Interviewer: The target is nucleoside 2-deoxyribosyltransferase from Bifidobacterium.

Target sequence: METLIDENVEFTSSEPIYDFYVAGPFFTNTEVESMERLEKVLQDRHKKLFMPRFAGGQDSIAEDGGKAVFAKDVQAIRNSKAIIANLVDDDPGTLFEIGYAYALGKPVYLYNEGMEPGAKMNLMLVRSAKVILTGPADLEALLDSGEFEAVDVTIY

Starting minibinder: QRRSGSSRSRREAEIAFERSLIIAKYQKLIQAPFKELERTGDADAYSDASYELTSQMWAELDALQ

The two are predicted to dock like this:
């Protein structure tokens, strides 16, 4: 009896519909503004995005303890070619999503706005990352030319 | 009582509040295109719709001066 020719191909190649899952917090105005700057760069370049801020489900905690939002978000990570994660405020939900995406084999783009050379970054984040961006200009350069000046971090 | 040194801070708070209203409006408006994406799987259509709505949002945010 022959199983499907390549059942793993169906899991890995036919499902991603987003270029990026755009991770990051949006509890405060400062966080929302930071997310907007990130999202604008991607949207101006017509990337296909899953943006949790716009996916609804804000009442999920009251309705089902957050189960529907959690399921939607992890499915969206699975359906994305990569994750880009805004590290503003070190949001634990964002850190979870980075870890989940990494475990799925998704490239991890870290976005840490305003980061200066020599800034400290946890080794788990550094080693999970394909690229570490310091703001919109770095992301623009990456998307437009494939190059940007990497910033040194101090690993801890 | 006369307002003094805090009038700029109060205006900044009023602008921040108006920004939050505009943002909430567009978070609500984009839900319909997102629901359509969930139904069809058409990420290109969603990308176009979300781009148009967020462009409108940015225009409204920029008009707050």

Designer: The structures and binding effects here, however plausible, are computed rather than measured.

Interviewer: The first round edits the binder with Q27W+Q31T+F34I. Its Gln27 rests on target Phe54, Gln31 on target Gly56, and Phe34 on target Phe50, Ala55 and Lys72. Is the variant predicted to bind more strongly?

Designer: No, more weakly, so the starting design remains the parent. No reliable pose emerges. Isoleucine may fill the space beside target Phe50 less well than a flat ring, but any of the edits could be responsible.

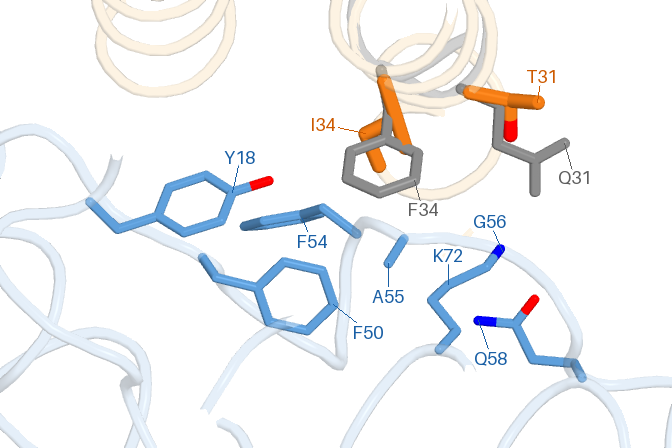
F34I and Q31T on the parent's pose near target Phe50 and Gly56, with old side chains gray, new ones orange and target residues blue. In every panel, a dashed line is a polar contact in that particular model; the discussion ignores those that don't recur across predictions.

Interviewer: Next is Y26N+Q27G+L37N. Binder Tyr26 grazes target Phe54, which Gln27 leans on, and Leu37 sits against target Tyr18. Evaluate the predicted effect on affinity.

Designer: It decreases, and the binder's placement is uncertain. These edits remove surface that could cover the target's aromatic rings, and glycine may also loosen the first helix.

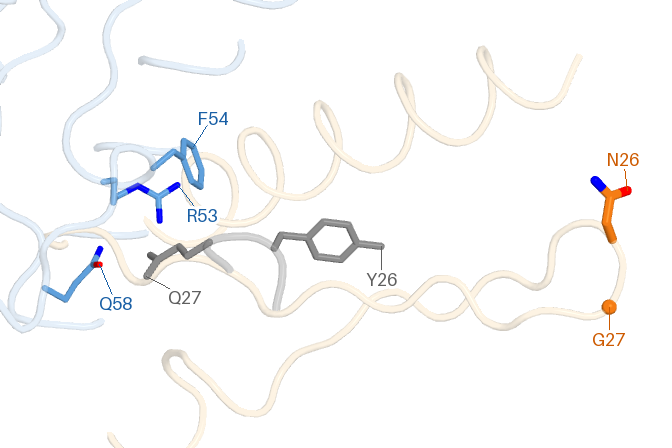
Q27G and Y26N on the parent's pose near target Arg53 and Phe54.

Interviewer: Y26L+Q27L+W58K changes the same pair beside target Phe54, plus binder Trp58, which lies across target Glu36 and Lys40. Is binding expected to improve?

Designer: No, it worsens, with no dependable pose. Leucine suits helices and aromatic neighbors in principle, but this combination doesn't show which edit is costly.

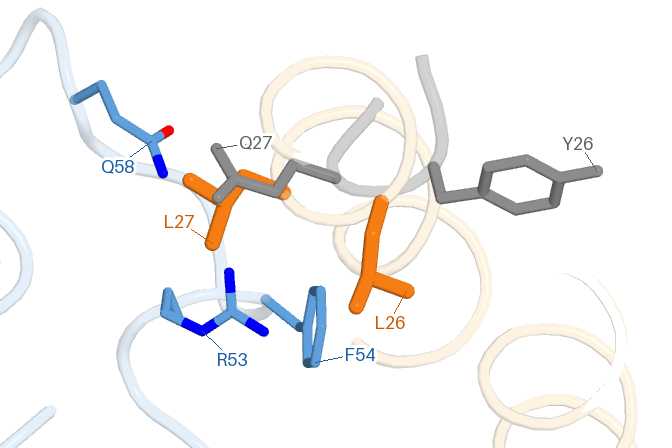
Q27L and Y26L on the parent's pose near target Arg53 and Phe54.

Interviewer: In S20L+Y26F+F34L+D44N, binder Ser20 has no steady partner, Tyr26 brushes target Phe54, Phe34 covers target Phe50, and Asp44 forms a salt bridge with target Lys48. Is it worth synthesizing for tighter binding?

Designer: No, it is predicted to bind worse, and its pose is unresolved. Asparagine lacks the charge for that bridge and leucine lacks the ring, so either loss could matter.

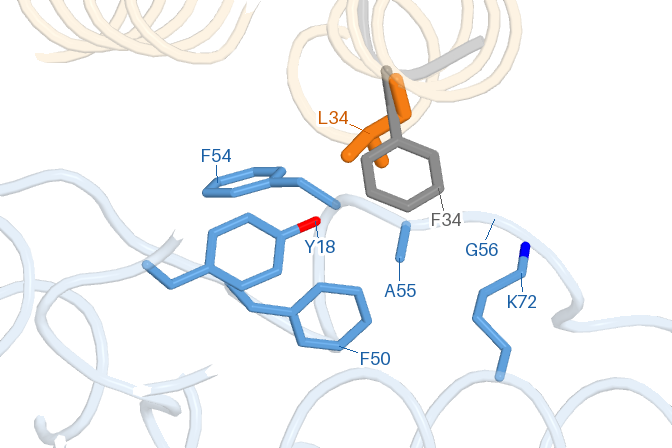
F34L on the parent's pose near target Phe50, Ala55 and Lys72.

Interviewer: Consider R19M+Q27A+D44E+Y51A. Binder Arg19 and Asp44 pair with target Glu36 and Lys48, Gln27 meets target Phe54, and Tyr51 lies against target Gln43 and His46. Does this make the modelled binder less effective?

Designer: Yes, less effective, with no trustworthy placement. Glutamate keeps the negative charge, but the alanines offer little reach, which may leave gaps along both helices.

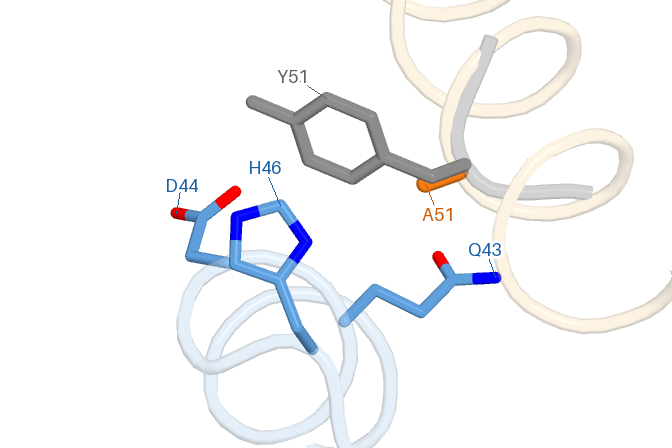
Y51A on the parent's pose near target Gln43 and His46.

Interviewer: R19M+Q31K+Y46F+S47G replaces binder Arg19, paired with target Glu36; Gln31, on target Gly56; Tyr46, skimming target Leu49, Met51 and Phe54; and Ser47, hydrogen-bonded to the backbone of target Lys47. With only these differences, would predicted binding stay the same?

Designer: No, it would decrease. The pose is too uncertain to explain why, though glycine has no hydroxyl for that bond and could destabilize the second helix.

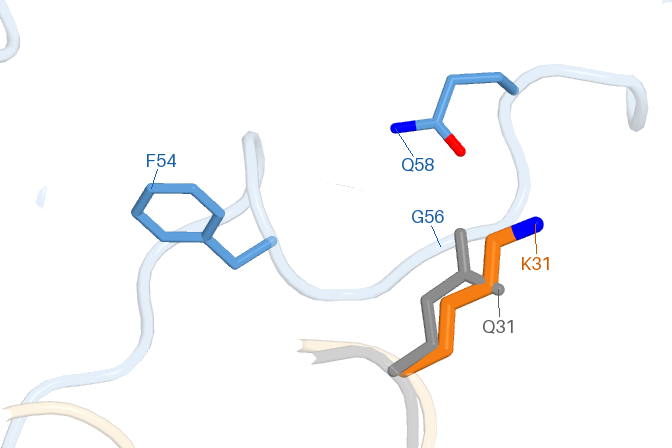
Q31K on the parent's pose near target Gly56 and Gln58.

Interviewer: Take Q27D+Q31I+F34I+D44V, at binder positions touching target Phe54, Gly56, Phe50 and Lys48, respectively. Is this a stronger binder in the prediction?

Designer: No, a weaker one, without a settled pose. Aspartate would put a charge beside the target's Phe54 ring while valine removes the partner for its Lys48, both plausible penalties.

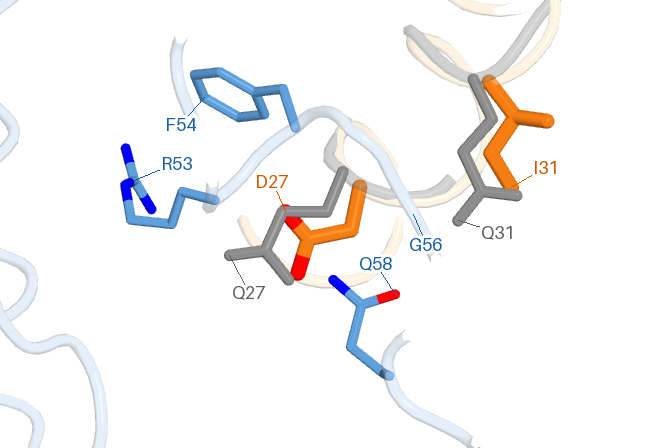
Q27D and Q31I on the parent's pose near target Phe54 and Gly56.

Interviewer: Now L37R+A43K+M57T+L61R. Binder Leu37 contacts target Tyr18, Ala43 nestles against target Ile17 and Lys48, and Met57 and Leu61 just reach target Glu36. How does computed affinity respond?

Designer: It falls, and no clear arrangement appears. I suspect positive charges sit poorly on this partly nonpolar patch, especially beside the target's own Lys48.

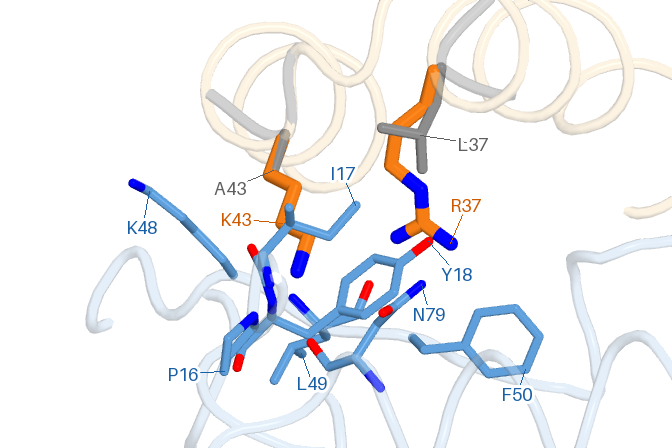
A43K and L37R on the parent's pose near target Ile17, Tyr18 and Lys48.

Interviewer: With I23V+Q27F+D44E+Y46R, binder Ile23 starts in light contact with target Val32, Glu36 and Arg53. Gln27 and Tyr46 adjoin target Phe54, and Asp44 pairs with target Lys48. Does the variant bind better in the model?

Designer: No, worse, and the pose is doubtful. Offering target Phe54 another ring isn't enough in this combination, and there are no reliable contacts to say why.

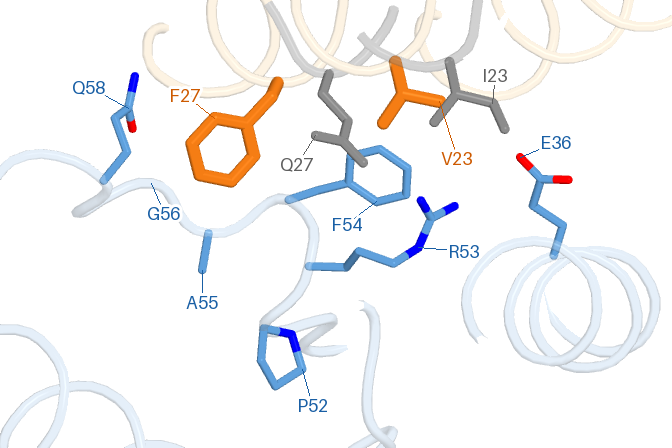
Q27F and I23V near target Glu36, Arg53 and Phe54.

Interviewer: A16S+F34I+L37G alters binder Ala16, which grazes target Asn29, and Phe34 and Leu37, which cover target Phe50 and Tyr18. Would the predictions justify making it?

Designer: No, it probably binds worse. It has no convincing pose, perhaps because shrinking neighboring hydrophobic side chains strips the cover from those target rings.

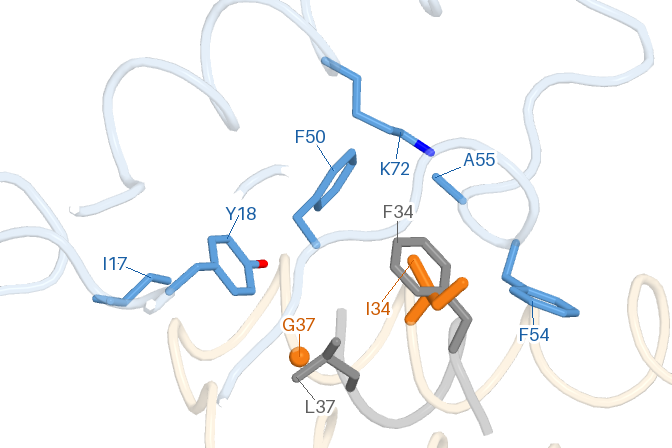
F34I and L37G near target Tyr18 and Phe50.

Interviewer: What about A16V+D44E+Y46N? Binder Ala16 and Tyr46 lightly touch target Asn29 and Met51, respectively, and Asp44 bridges to target Lys48. Is the binder expected to be less effective?

Designer: Yes, and its position is unclear. Glutamate's extra length might disturb the bridge, or the tyrosine might matter more than its faint contacts suggest.

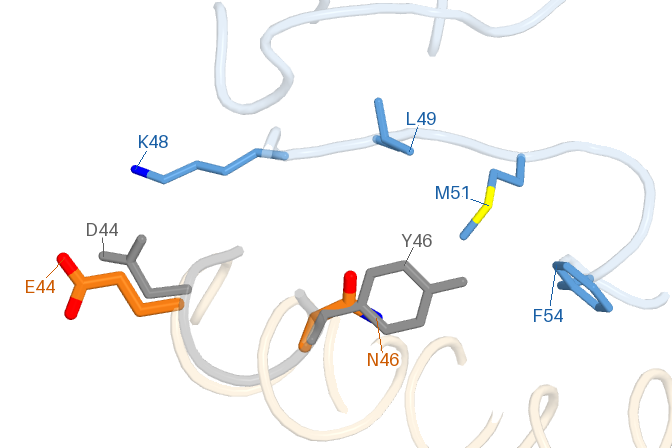
Y46N and D44E on the parent's pose near target Lys48, Leu49 and Met51.

Interviewer: In R19H+L37K+A43S+S47E, binder Arg19 gives up its place by target Glu36, Leu37 by target Tyr18, and Ala43 and Ser47 by target Lys48. Would modelled binding be unchanged?

Designer: No, it would drop, with no credible pose. Polar replacements at binder positions 37 and 43 may be poor covers for target Ile17 and Tyr18.

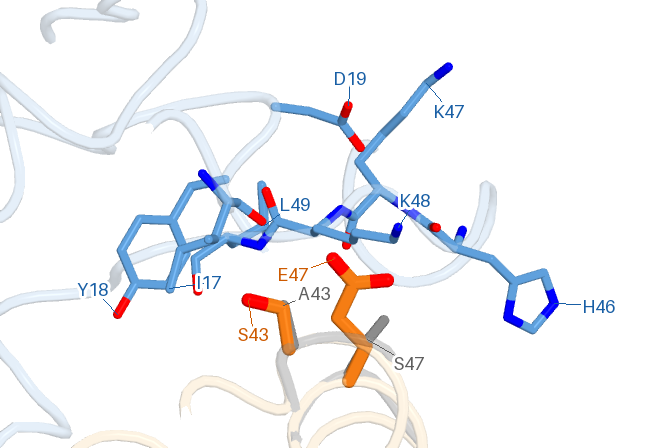
S47E and A43S on the parent's pose near target Ile17, Lys47 and Lys48.

Interviewer: Then R19I+I23L+F34L. Binder Arg19 pairs with target Glu36, Ile23 brushes it, and Phe34 rests on target Phe50 and Ala55. Is stronger binding predicted?

Designer: No, weaker, so the starting design is still the parent. The pose is unreliable, but leaving target Glu36 without a positive partner and losing the binder's ring are both candidate causes.

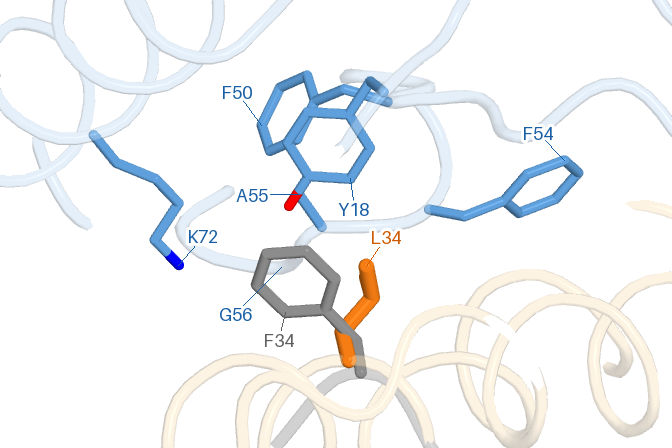
F34L on the parent's pose near target Phe50 and Ala55.

Interviewer: Next is I23R+Q27I+L37F+T54H. Binder Ile23 skims target Val32, Glu36 and Arg53, Gln27 meets target Phe54, Leu37 meets target Tyr18, and Thr54 hydrogen-bonds to target Gln43. Evaluate the expected effect on affinity.

Designer: It increases greatly, and this becomes the parent. Binder Arg23 lies along target Val32 and bridges to Glu36, despite the like charge of target Arg53 nearby. Ile27 contacts target Arg53 and Phe54, and Phe37 spans target Ile17 and Tyr18. His54 keeps the hydrogen bond and reaches target Met51.

Elsewhere, binder Ser50 gains a bond to target Gln43, while Arg19 loses its bridge, Ser47 its backbone bond and Ala43 most of its contact with target Ile17. Broader nonpolar coverage probably helps, though no edit can be credited alone.

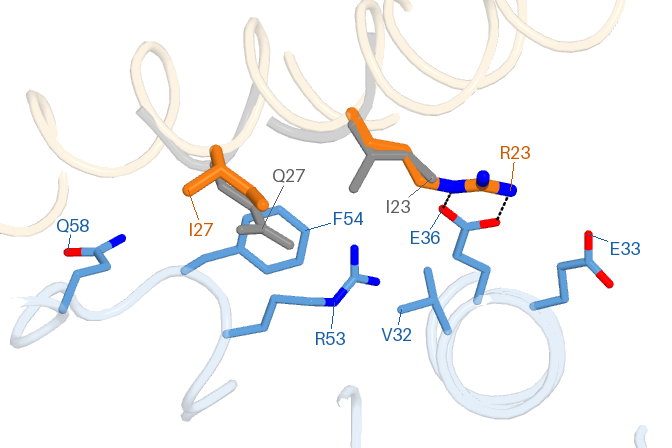
I23R and Q27I near target Val32, Glu36, Arg53 and Phe54.

Interviewer: On that parent comes S20N+A43I+W58R. Binder Ser20 has no steady contact, Ala43 hardly reaches target Ile17, and Trp58 lies on target Glu39, Lys40 and Gln43. Is binding predicted to be better?

Designer: Yes, far better, and these edits carry forward. Binder Asn20 hydrogen-bonds to target Asn29, and Ile43 fits against target Ile17, Tyr18 and Lys48. Arg58 runs along target Lys40 and bonds to Gln43. Binder Ser50 loses its bond, and Arg23 and Tyr51 lose some packing. Filling the nonpolar patch and adding polar partners may together outweigh those losses.

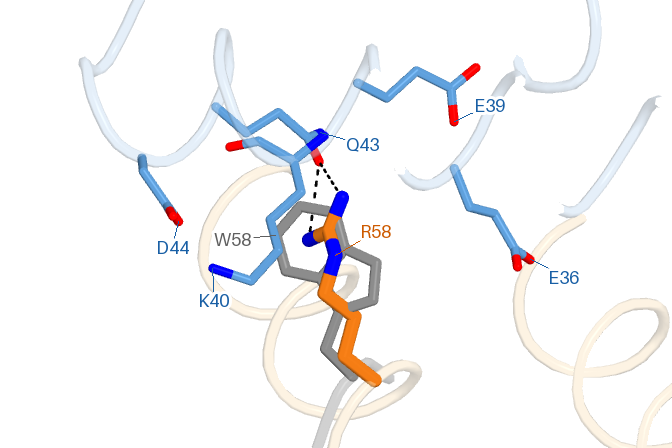
W58R near target Glu39, Lys40 and Gln43.

Interviewer: Now E38P+M57S+L61I. Binder Glu38 forms a salt bridge with target Lys72, while Met57 and Leu61 graze target Glu36. Is it worth synthesizing?

Designer: No, it is expected to bind far worse, so the parent stays. Binder Pro38 and Ser57 have no steady contacts, and Ile61 remains peripheral. Ile27 slips off target Arg53, although Tyr46 gains a bond to the backbone of target Leu49. Proline removes the bridge and may distort the helix, making it the likeliest cause.

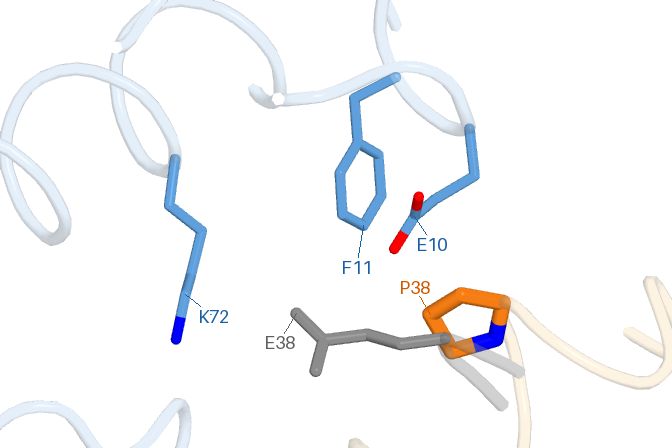
E38P near target Phe11 and Lys72.

Interviewer: R23E+I30L+F34S+S50N replaces binder Arg23, paired with target Glu36; Ile30, on target Phe54; Phe34, on target Phe50 and Ala55; and Ser50, lightly touching target Gln43 and Met51. Does predicted binding suffer?

Designer: Yes, severely, and the variant is dropped. No reliable pose remains. Glutamate would probably repel target Glu36, and serine would leave target Phe50 uncovered.

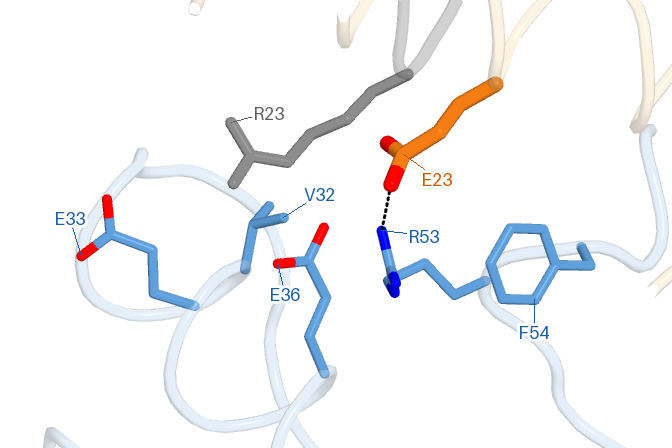
R23E near target Glu33, Glu36 and Arg53.

Interviewer: Consider N20K+Y51K+H54T+L61M. Binder Asn20 bonds to target Asn29, Tyr51 rests on target Gln43 and His46, His54 bonds to target Gln43 and touches Met51 and Phe54, and Leu61 skims target Glu36. Would computed binding remain the same?

Designer: Yes, about the same, so the parent stands. Binder Lys20 only brushes target Asn29, Lys51 keeps contact with target Gln43, and Met61 stays marginal. Thr54 retains the hydrogen bond and contact with target Phe54. Binder Ile27 leaves target Arg53, and Arg58 loses its bond. Those lost contacts seem dispensable, unless the edits offset one another.

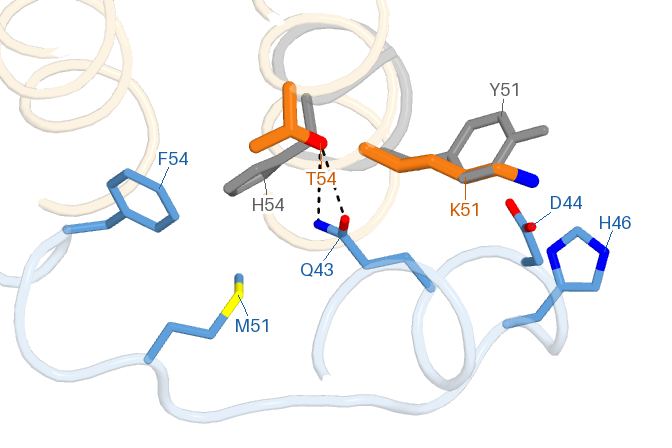
H54T and Y51K near target Gln43, His46 and Phe54.

Interviewer: Which design comes out best?

Designer: The one carrying S20N+I23R+Q27I+L37F+A43I+T54H+W58R. It is predicted to bind far better than the start, with a confidently modelled interface.

Final sequence: QRRSGSSRSRREAEIAFERNLIRAKYIKLIQAPFKEFERTGDIDAYSDASYELHSQMRAELDALQ

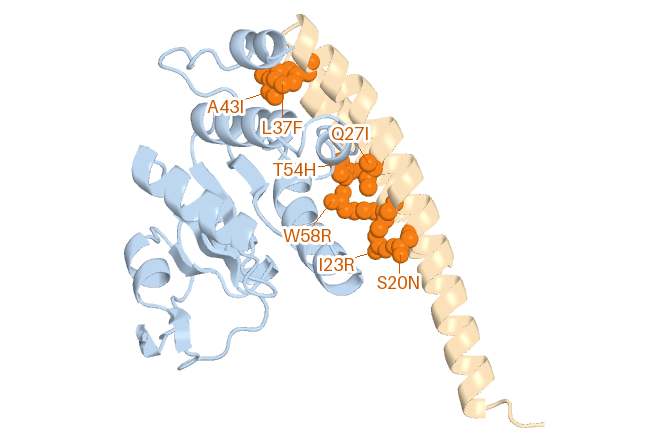
The final complex, with the target pale blue, the binder pale orange and side chains that differ from the start as orange spheres.

Interviewer: What does this target want from a binder?

Designer: The predictions favor nonpolar cover for its loops: binder Ile27 and Ile30 on target Phe54, Phe34 on target Phe50 and Ala55, and Phe37 and Ile43 on target Ile17 and Tyr18. Around that, they favor complementary charges, with binder Arg23, Glu38 and Asp44 facing target Glu36, Lys72 and Lys48. Histidine or threonine at binder position 54 can bond to target Gln43, as can Arg58, while positions 20, 51 and 61 appear more tolerant.

They disfavor losing the ring at binder position 34, small or polar residues at 37, a negative charge at 23 and proline at 38. Hydrophobicity alone seems insufficient at 27, since variants with leucine, phenylalanine or tryptophan there all fare worse. Every round combines edits, so each preference is an inference.